# Designing a nanobody against a bacterial plasmid stabilization protein

The target, a bacterial plasmid stabilization protein: MYKILIKKSAEKDIDGINEPYLSAIINDIESLKENPRNINVKKLVNKSNEYRLRVGDYRVLFFIEEEEKVIKISRVIHRKDAYK

The starting nanobody, numbered sequentially along its chain: QVQLQESGGGLVQPGGSLRLSCAASGLVPSILALSWYRQAPGKERELVATTRASGSGAQYADSVKGRFTISRDNAKNTVSLQMNSLKPEDTAVYYCNLLDIPGNVLQRYWGQGTQVTVSS

This is the structural model for those sequences.
């Protein structure tokens, strides 16, 4: 199983997210422990180690450190803010 | 190590009230959320009520809005669920849940549960 680390940037993003969205996001992040490449995950184009998890209108950006079995959550952003 | 202990469950008649409490033992420095879940026989566990450490207010499942109130007592390190106007459909095992980020590592803790039975 993978360990989930929440980077400071993602902690700040999470502070701004209300329920019921936060609970849904955290549940789907936890599912990455067992399967970091499930149907809601896409690898980012032109990136070797970056992924995006879709949770409704939110996107969870993360990196996978395979050797250490660590998933680092870097951002949790609304799809409308994805181009900023 | 964090441990959660629920109390306050029991048997009550429809229309009655119960107050659940959840005490956290151990150090809990980075609480993200404290929540109550419930699980009825043959059903999946569902979120009932949650409160944020950031103070963004309480959120409730639609089925309990107006009847249940979650509250947190930081001095006692407890979270409570006041349940009024209870219905047979509220019968379930109620679980306390803590979501925490100790050392940037996401951790979820569960209590053992307390039974609530609403029956005439």
């Amino acid at each position: 199983m993978y360990k989930i680390l929440i980077k400071k940037s993602a902690e700040k993003d999470i502070d701004g997210i209300n329920e019921p969205y936060l609970s849904a996001i955290i549940n789907d992040i936890e599912s990455l422990k067992e399967n970091p490449r499930n149907i809601n995950v896409k690898k980012l184009v032109n990136k070797s180690n970056e992924y995006r998890l879709r949770v409704g209108d939110y996107r969870v950006l993360f990196f996978i450190e395979e050797e250490e079995k660590v998933i680092k959550i870097s951002r949790v952003i609304h799809r409308k803010d994805a181009y900023k | 190590q964090v441990q959660l202990q629920e109390s306050g469950g029991g048997l009550v008649q429809p229309g009655g009230s119960l107050r659940l409490s959840c005490a956290a033992s151990g150090l809990v420095p980075s609480i993200l959320a404290l929540s109550w879940y419930r699980q009825a026989p043959g059903k999946e566990r569902e979120l009932v009520a949650t409160t944020r450490a950031s103070g963004s207010g309480a959120q409730y499942a639609d089925s309990v809005k107006g009847r249940f109130t979650i509250s947190r007592d930081n001095a006692k390190n407890t979270v409570s669920l006041q349940m009024n106007s209870l219905k047979p459909e509220d019968t379930a095992v109620y679980y306390c849940n803590l979501l925490d980020i100790p050392g940037n590592v996401l951790q979820r803790y569960w209590g053992q549960g307390t039974q609530v039975t609403v029956s005439s």

All structures and binding effects here are computed, not measured.

## I101A and N104K

Does the I101A, N104K variant retain, exceed or fall short of the starting binder? Its predicted binding falls far short, and no reliable complex emerges.

In the starting binder's CDR3, I101 packs against target I6 and E11, while N104 forms a backbone hydrogen bond with target I6. Alanine offers less packing surface, and lysine may disturb the backbone pairing. Either could be responsible, and neither is kept.

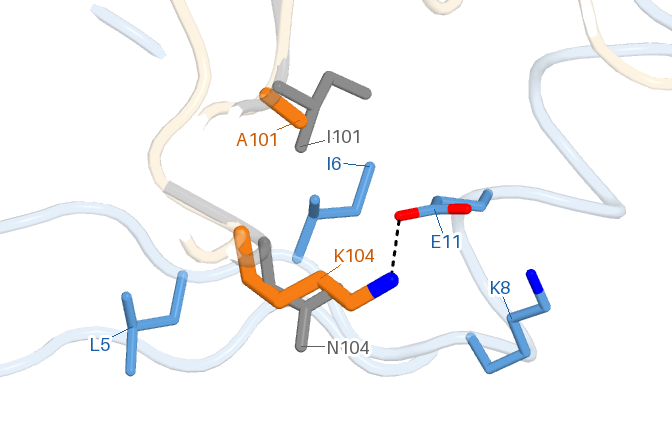
N104K and I101A near target L5, I6, K8 and E11, with old side chains gray, new ones orange and target residues blue. In every panel, a dashed line is a polar contact in that particular model; the text follows the consensus of the predictions, so the two can differ.

## R52G and S54K

What are R52G and S54K likely to do to binding? They likely enhance it, and this variant becomes the running best.

The contacts do not explain the gain. In CDR2, R52 hydrogen-bonds to the backbone of target I14 and I17 and packs on L22, whereas glycine only grazes E19 and L22. Position 54 has no lasting contact either way, and binder L32 and T50 lose packing. Removing the bulky arginine may let the loop settle differently.

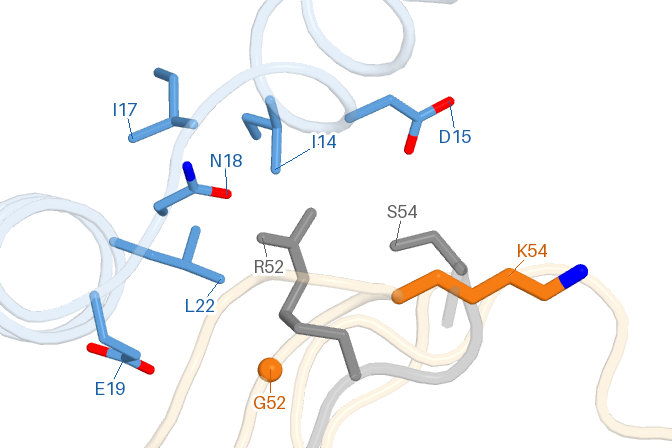
R52G and S54K near target I14, D15, I17, E19 and L22.

## L99I, N104I and R108T

Is the effect of L99I, N104I and R108T on affinity positive, negative or null? The prediction is strongly negative, with no dependable pose.

Three CDR3 contacts are at stake: L99 against target I26, the backbone of N104 with target I6, and the salt bridge from R108 to target E30. Threonine is short and uncharged, so it cannot replace that bridge, though all three mutations may contribute. The running best stands.

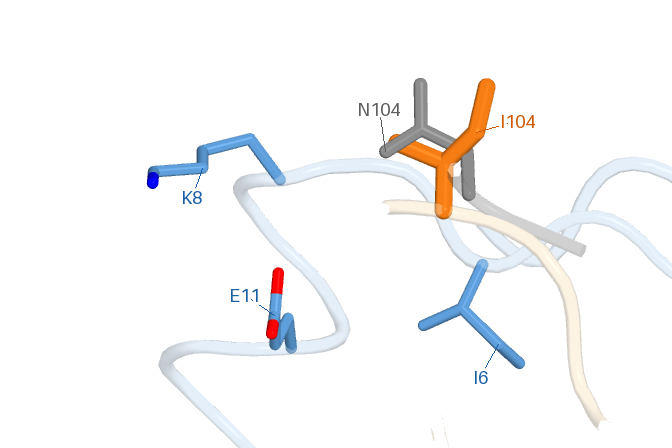
N104I near target I6, K8 and E11.

## T50R, G55L, N104Y and L106R

How do T50R, G55L, N104Y and L106R affect complex formation? It is predicted to be strongly disfavoured, and the binder finds no convincing position.

Binder T50 and G55 only skim the target, but L106 pairs its backbone with target I4 and packs against I4 and I6. Arginine brings a charge to that hydrophobic patch, a plausible cost among four enlarged side chains. All are discarded.

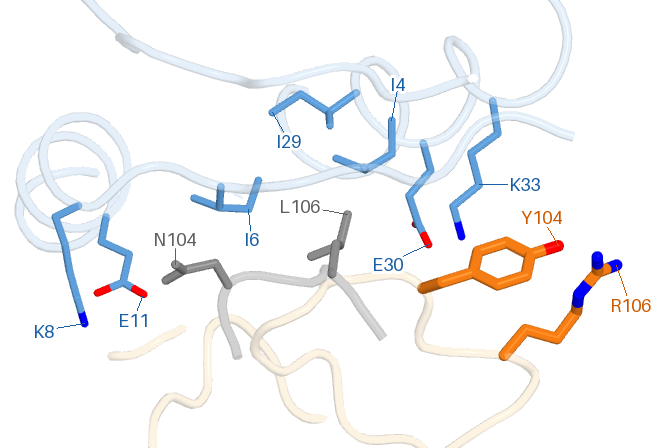
L106R and N104Y, laid onto the earlier design's pose, near target I4, I6, E11 and E30.

## T50L, S56N, L99A and N104V

Are T50L, S56N, L99A and N104V worth making? Probably not: predicted binding falls steeply, leaving no trustworthy pose.

Before mutation, binder T50 lightly touches target E19 and S23, S56 makes a backbone hydrogen bond with E19, and L99 packs on I26. Alanine may leave a gap there. Every variant that replaces binder N104 has so far fared badly, although none changes it alone. The running best is unchanged.

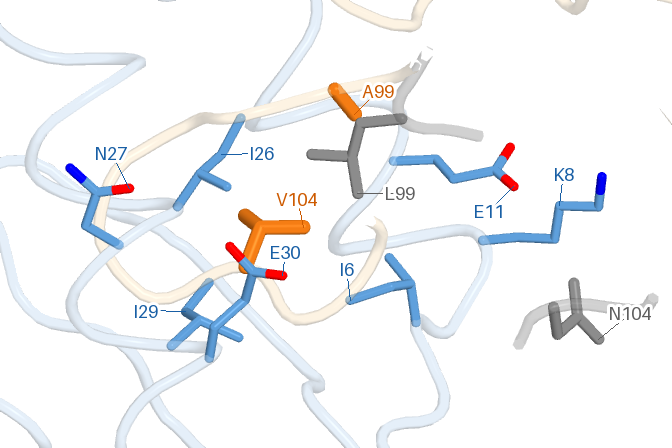
N104V and L99A, laid onto the earlier design's pose, near target I6, E11, I26 and E30.

## L32N, Q59F and V105I

Does the L32N, Q59F, V105I variant match the running best? Its predicted binding falls short, so it is set aside.

F59 still packs on target P20, and I105 on target K3 and L5. In CDR1, however, asparagine gives up L32's light contacts with target I14, L22 and I26, a surface that probably prefers a nonpolar partner. Binder L106 also loses target I6. New contacts from binder I31 to I14 and from R108 to N27 apparently do not compensate.

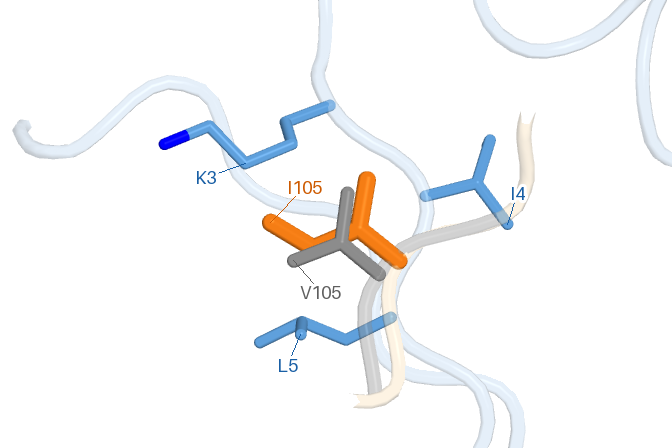
V105I near target K3, I4 and L5.

## A53P, N104L and L106A

What should A53P, N104L and L106A do to binding? They likely diminish it greatly, and no credible complex forms.

Binder A53 has no stable contact, though proline could constrain CDR2. Positions 104 and 106 both pair with the target's strand, and alanine removes most of the side chain that covers target I4 and I6. That strand pairing may be what suffers. Nothing carries forward.

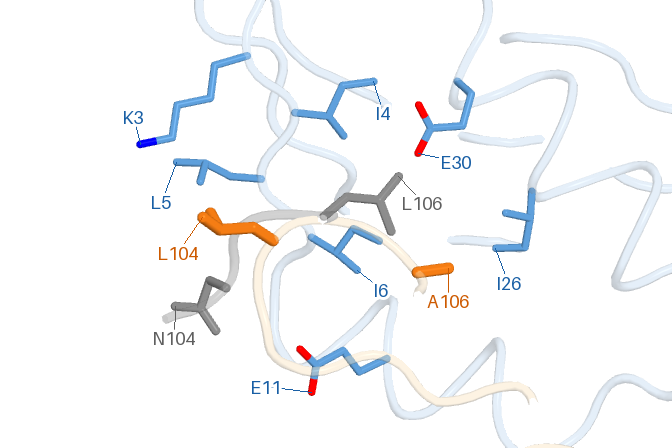
N104L and L106A near target I4, I6, E11 and I26.

## S30H, G57S and N104G

Which way do S30H, G57S and N104G move affinity? The predicted effect is positive, giving a new running best.

Where binder S30 merely brushes target E11, histidine packs against it and hydrogen-bonds to both E11 and D15. S57 turns a faint contact into packing on target N18 and E19, with a hydrogen bond to the E19 backbone. G104 keeps the backbone bond to target I6, so that bond needs no side chain. Glycine, like asparagine, accepts unusual backbone angles, which could explain why the other replacements fare poorly. The credit cannot be divided among the three.

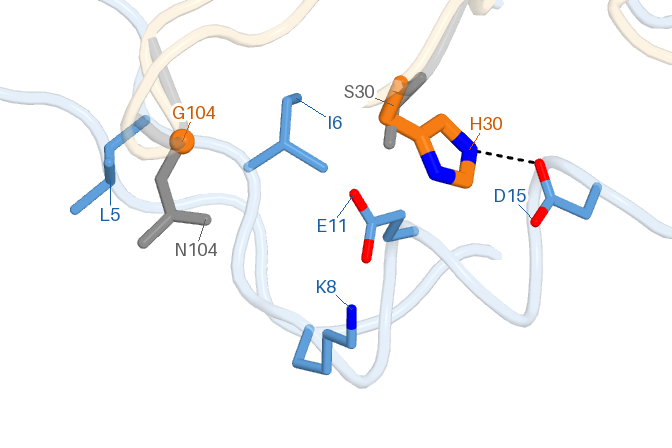
N104G and S30H near target I6, K8, E11 and D15.

## G52T, K54R and A58V

What happens to complex formation with G52T, K54R and A58V? It is predicted to be disfavoured, and the running best holds.

T52 and R54 keep the same glancing contacts, with target E19 and L22 and with D15 respectively. V58 loses alanine's slight touch on target E19, and binder L106 slips off I6. These small shifts explain little, although position 52 may prefer glycine's flexibility.

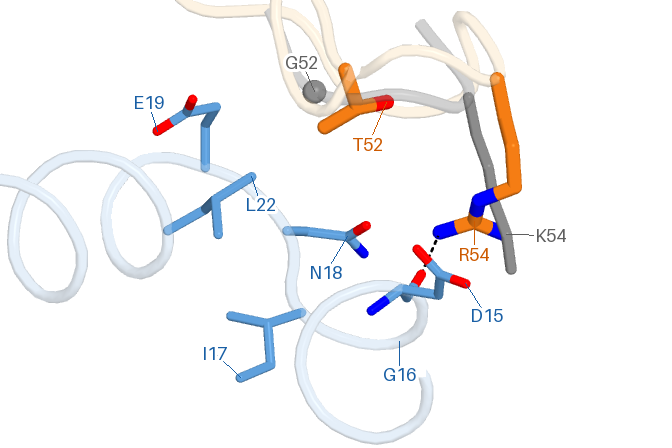
G52T and K54R near target D15, N18, E19 and L22.

## G104Y and L106K

Is there anything to gain from G104Y and L106K? Probably not: binding is predicted to drop sharply, with no reliable pose.

Both binder positions make backbone bonds to the target's strand. Tyrosine restricts the backbone at 104, and lysine puts a charge where leucine meets target I4 and I6. This echoes the earlier tyrosine and arginine pairing, again without separating the causes. Both are dropped.

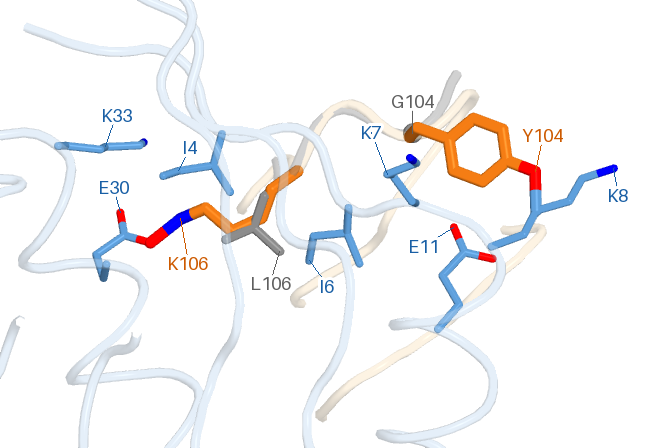
L106K and G104Y near target I4, I6, K7, K8 and E30.

## G103P and V105P

How does the G103P, V105P variant compare with the running best? It falls far short in predicted binding and is not kept.

P105 still packs on target K3 and L5, while P103 loses glycine's faint contact with L5. Between them, binder G104 loses its backbone bond to target I6, and L106 loses its packing there, though L32 gains I14. Two rigid prolines probably bend CDR3 away from the shape that pairs with the strand.

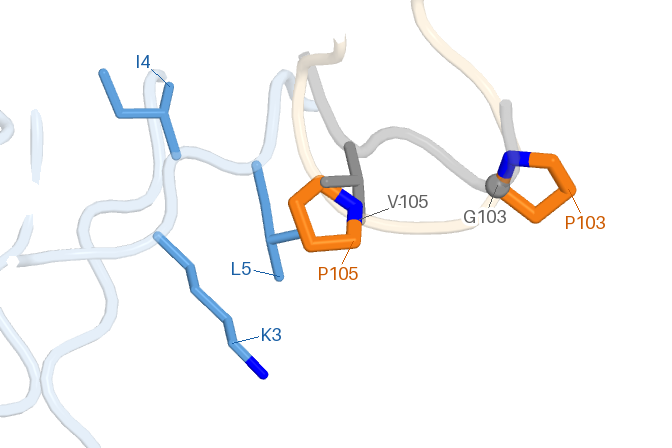
V105P and G103P near target K3, I4 and L5.

## T50N, K54V and Q59M

What are T50N, K54V and Q59M likely to do to binding? Likely very little, so the running best stays.

N50 converts light contacts with target E19 and S23 into hydrogen bonds. M59 keeps packing on E19 but loses glutamine's contact with P20 and its hydrogen bond to S23, and binder S57 stops packing on E19. V54 grazes target D15 just as lysine does. Gains and losses may cancel.

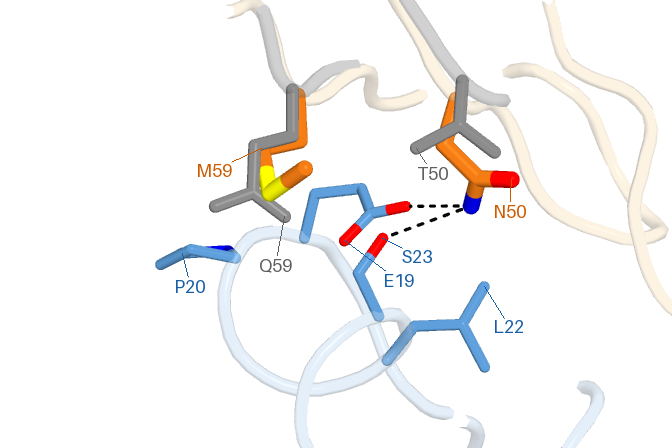
Q59M and T50N near target E19, P20, L22 and S23.

## Q59N and L106F

Do Q59N and L106F raise affinity, lower it or leave it alone? They are predicted to lower it, and neither is retained.

The shorter N59 still packs on target E19 and P20 but no longer bonds to S23. F106 keeps target I6 and reaches I29 and E30, yet loses both packing and backbone bonding with I4. Binder H30 also loses its bond to target E11. The ring may be too bulky to preserve the strand pairing.

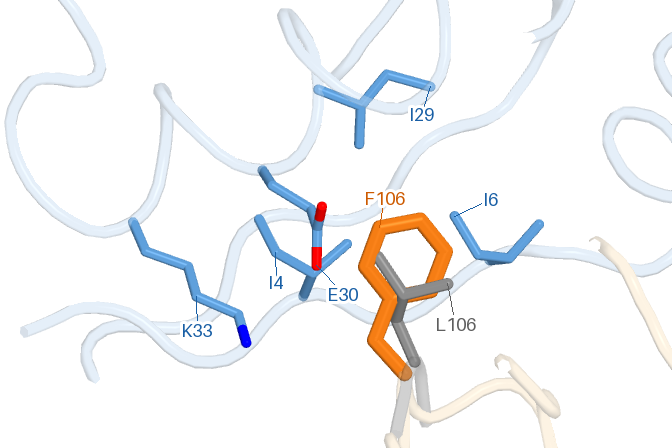
L106F near target I4, I6, I29, E30 and K33.

## A33D, Q59E and G103F

What do A33D, Q59E and G103F mean for complex formation? It is predicted to be heavily disfavoured, leaving the running best in place.

D33 loses alanine's light contact with the hydrophobic target I26. E59 gives up target P20 and S23 and remains against E19, where like charges may repel. F103 only brushes target L5, as glycine does. The two new acids are plausible causes, though lost flexibility at 103 could also matter.

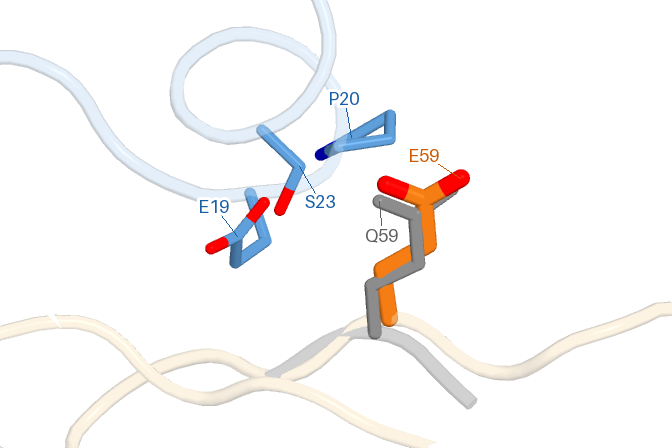
Q59E near target E19, P20 and S23.

## L32I, A33I, S56D and L99V

Are L32I, A33I, S56D and L99V worth trying? Probably, yes: a gain in binding is predicted, and this becomes the running best.

Marginal CDR1 contacts become real packing, with I32 on target I14 and I26, and I33 on L22, S23 and I26. The smaller V99 eases away from I26, while binder L106 trades target I6 for I26. D56, like serine, only skims target N18. Binder T50 gains a hydrogen bond to S23 and K54 one to the D15 backbone, though Q59 loses E19. Fuller coverage of the target's hydrophobic helical surface is the likeliest explanation.

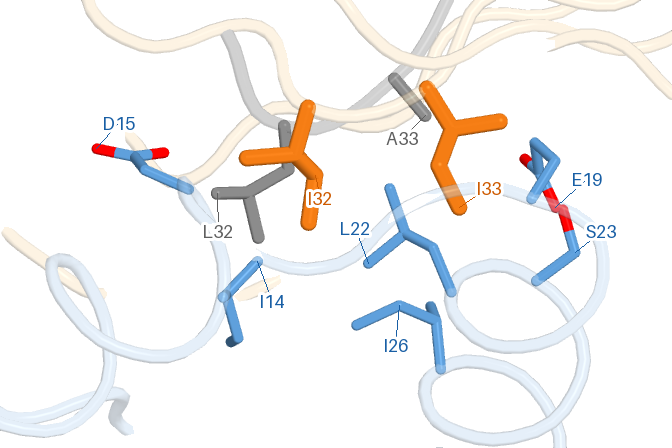
L32I and A33I near target I14, L22, S23 and I26.

## A53V and A58I

Does the A53V, A58I variant retain, exceed or fall short of the running best? It is predicted to exceed it in binding, and takes its place.

Neither new side chain holds a steady target contact, and position 58 loses its faint touch on target E19. Elsewhere, binder K54 gains packing on D15 and R108 on E30, while H30 loses its bonds to E11 and D15 and I32 loses I14. The contacts offer no clear reason, so the benefit may come indirectly from the shape of CDR2.

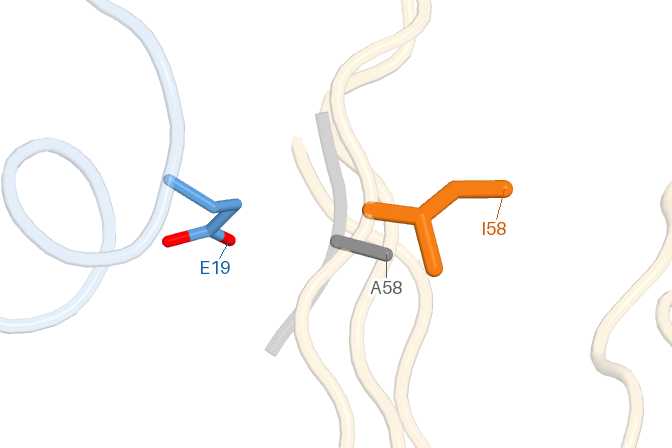
A58I near target E19.

## P29A, L34M and G55P

What would P29A, L34M and G55P do to binding? Likely next to nothing, and they are not carried forward.

Binder positions 29 and 34 make no lasting contact before or after, and P55 loses only a brush with target N18. Binder H30 and V53 gain contacts with D15 and I32 regains I14, while K54 and R108 lose their added packing. These exchanges appear to balance.

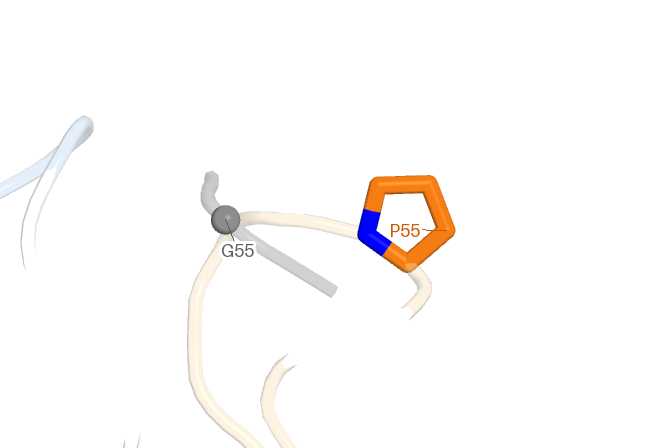
G55P, with the old binder laid onto the new pose and no target residue close enough to be drawn.

## What this target wants from a binder

The best design overall is the A53V, A58I variant, which also carries S30H, L32I, A33I, R52G, S54K, S56D, G57S, L99V and N104G. It is predicted to bind far better than the starting nanobody, and its modelled interface is confident.

Its sequence is: QVQLQESGGGLVQPGGSLRLSCAASGLVPHIIILSWYRQAPGKERELVATTGVKGDSIQYADSVKGRFTISRDNAKNTVSLQMNSLKPEDTAVYYCNLVDIPGGVLQRYWGQGTQVTVSS

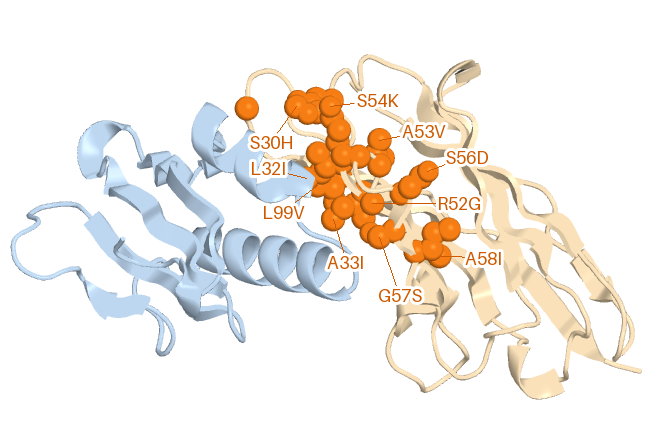
The whole final complex, with the target pale blue, the binder pale orange and side chains that differ from the start as orange spheres.

The predictions favor a CDR3 that pairs with the target's strand, through backbone bonds from G104 to target I6 and from L106 to target I4. Glycine or asparagine suits 104, and leucine suits 106, where it packs on target I4 and I26. Around them, binder I101 meets E11, V105 meets K3, and R108 supplies a salt bridge to E30 and a hydrogen bond to N27.

In CDR1, they favor branched hydrophobic side chains at 32 and 33, covering target L22 and I26. In CDR2, they favor glycine at 52 and polar contacts: binder T50 and S57 hydrogen-bond to target E19, K54 lies against D15, and Q59 rests on P20.

Since every variant combines mutations, the cautions are inferences. The predictions argue against bulky or branched residues at 104; charged, tiny or aromatic ones at 106; prolines flanking 104; shortening I101 or R108; polar residues at 32 and 33; and an acid at 59 beside target E19.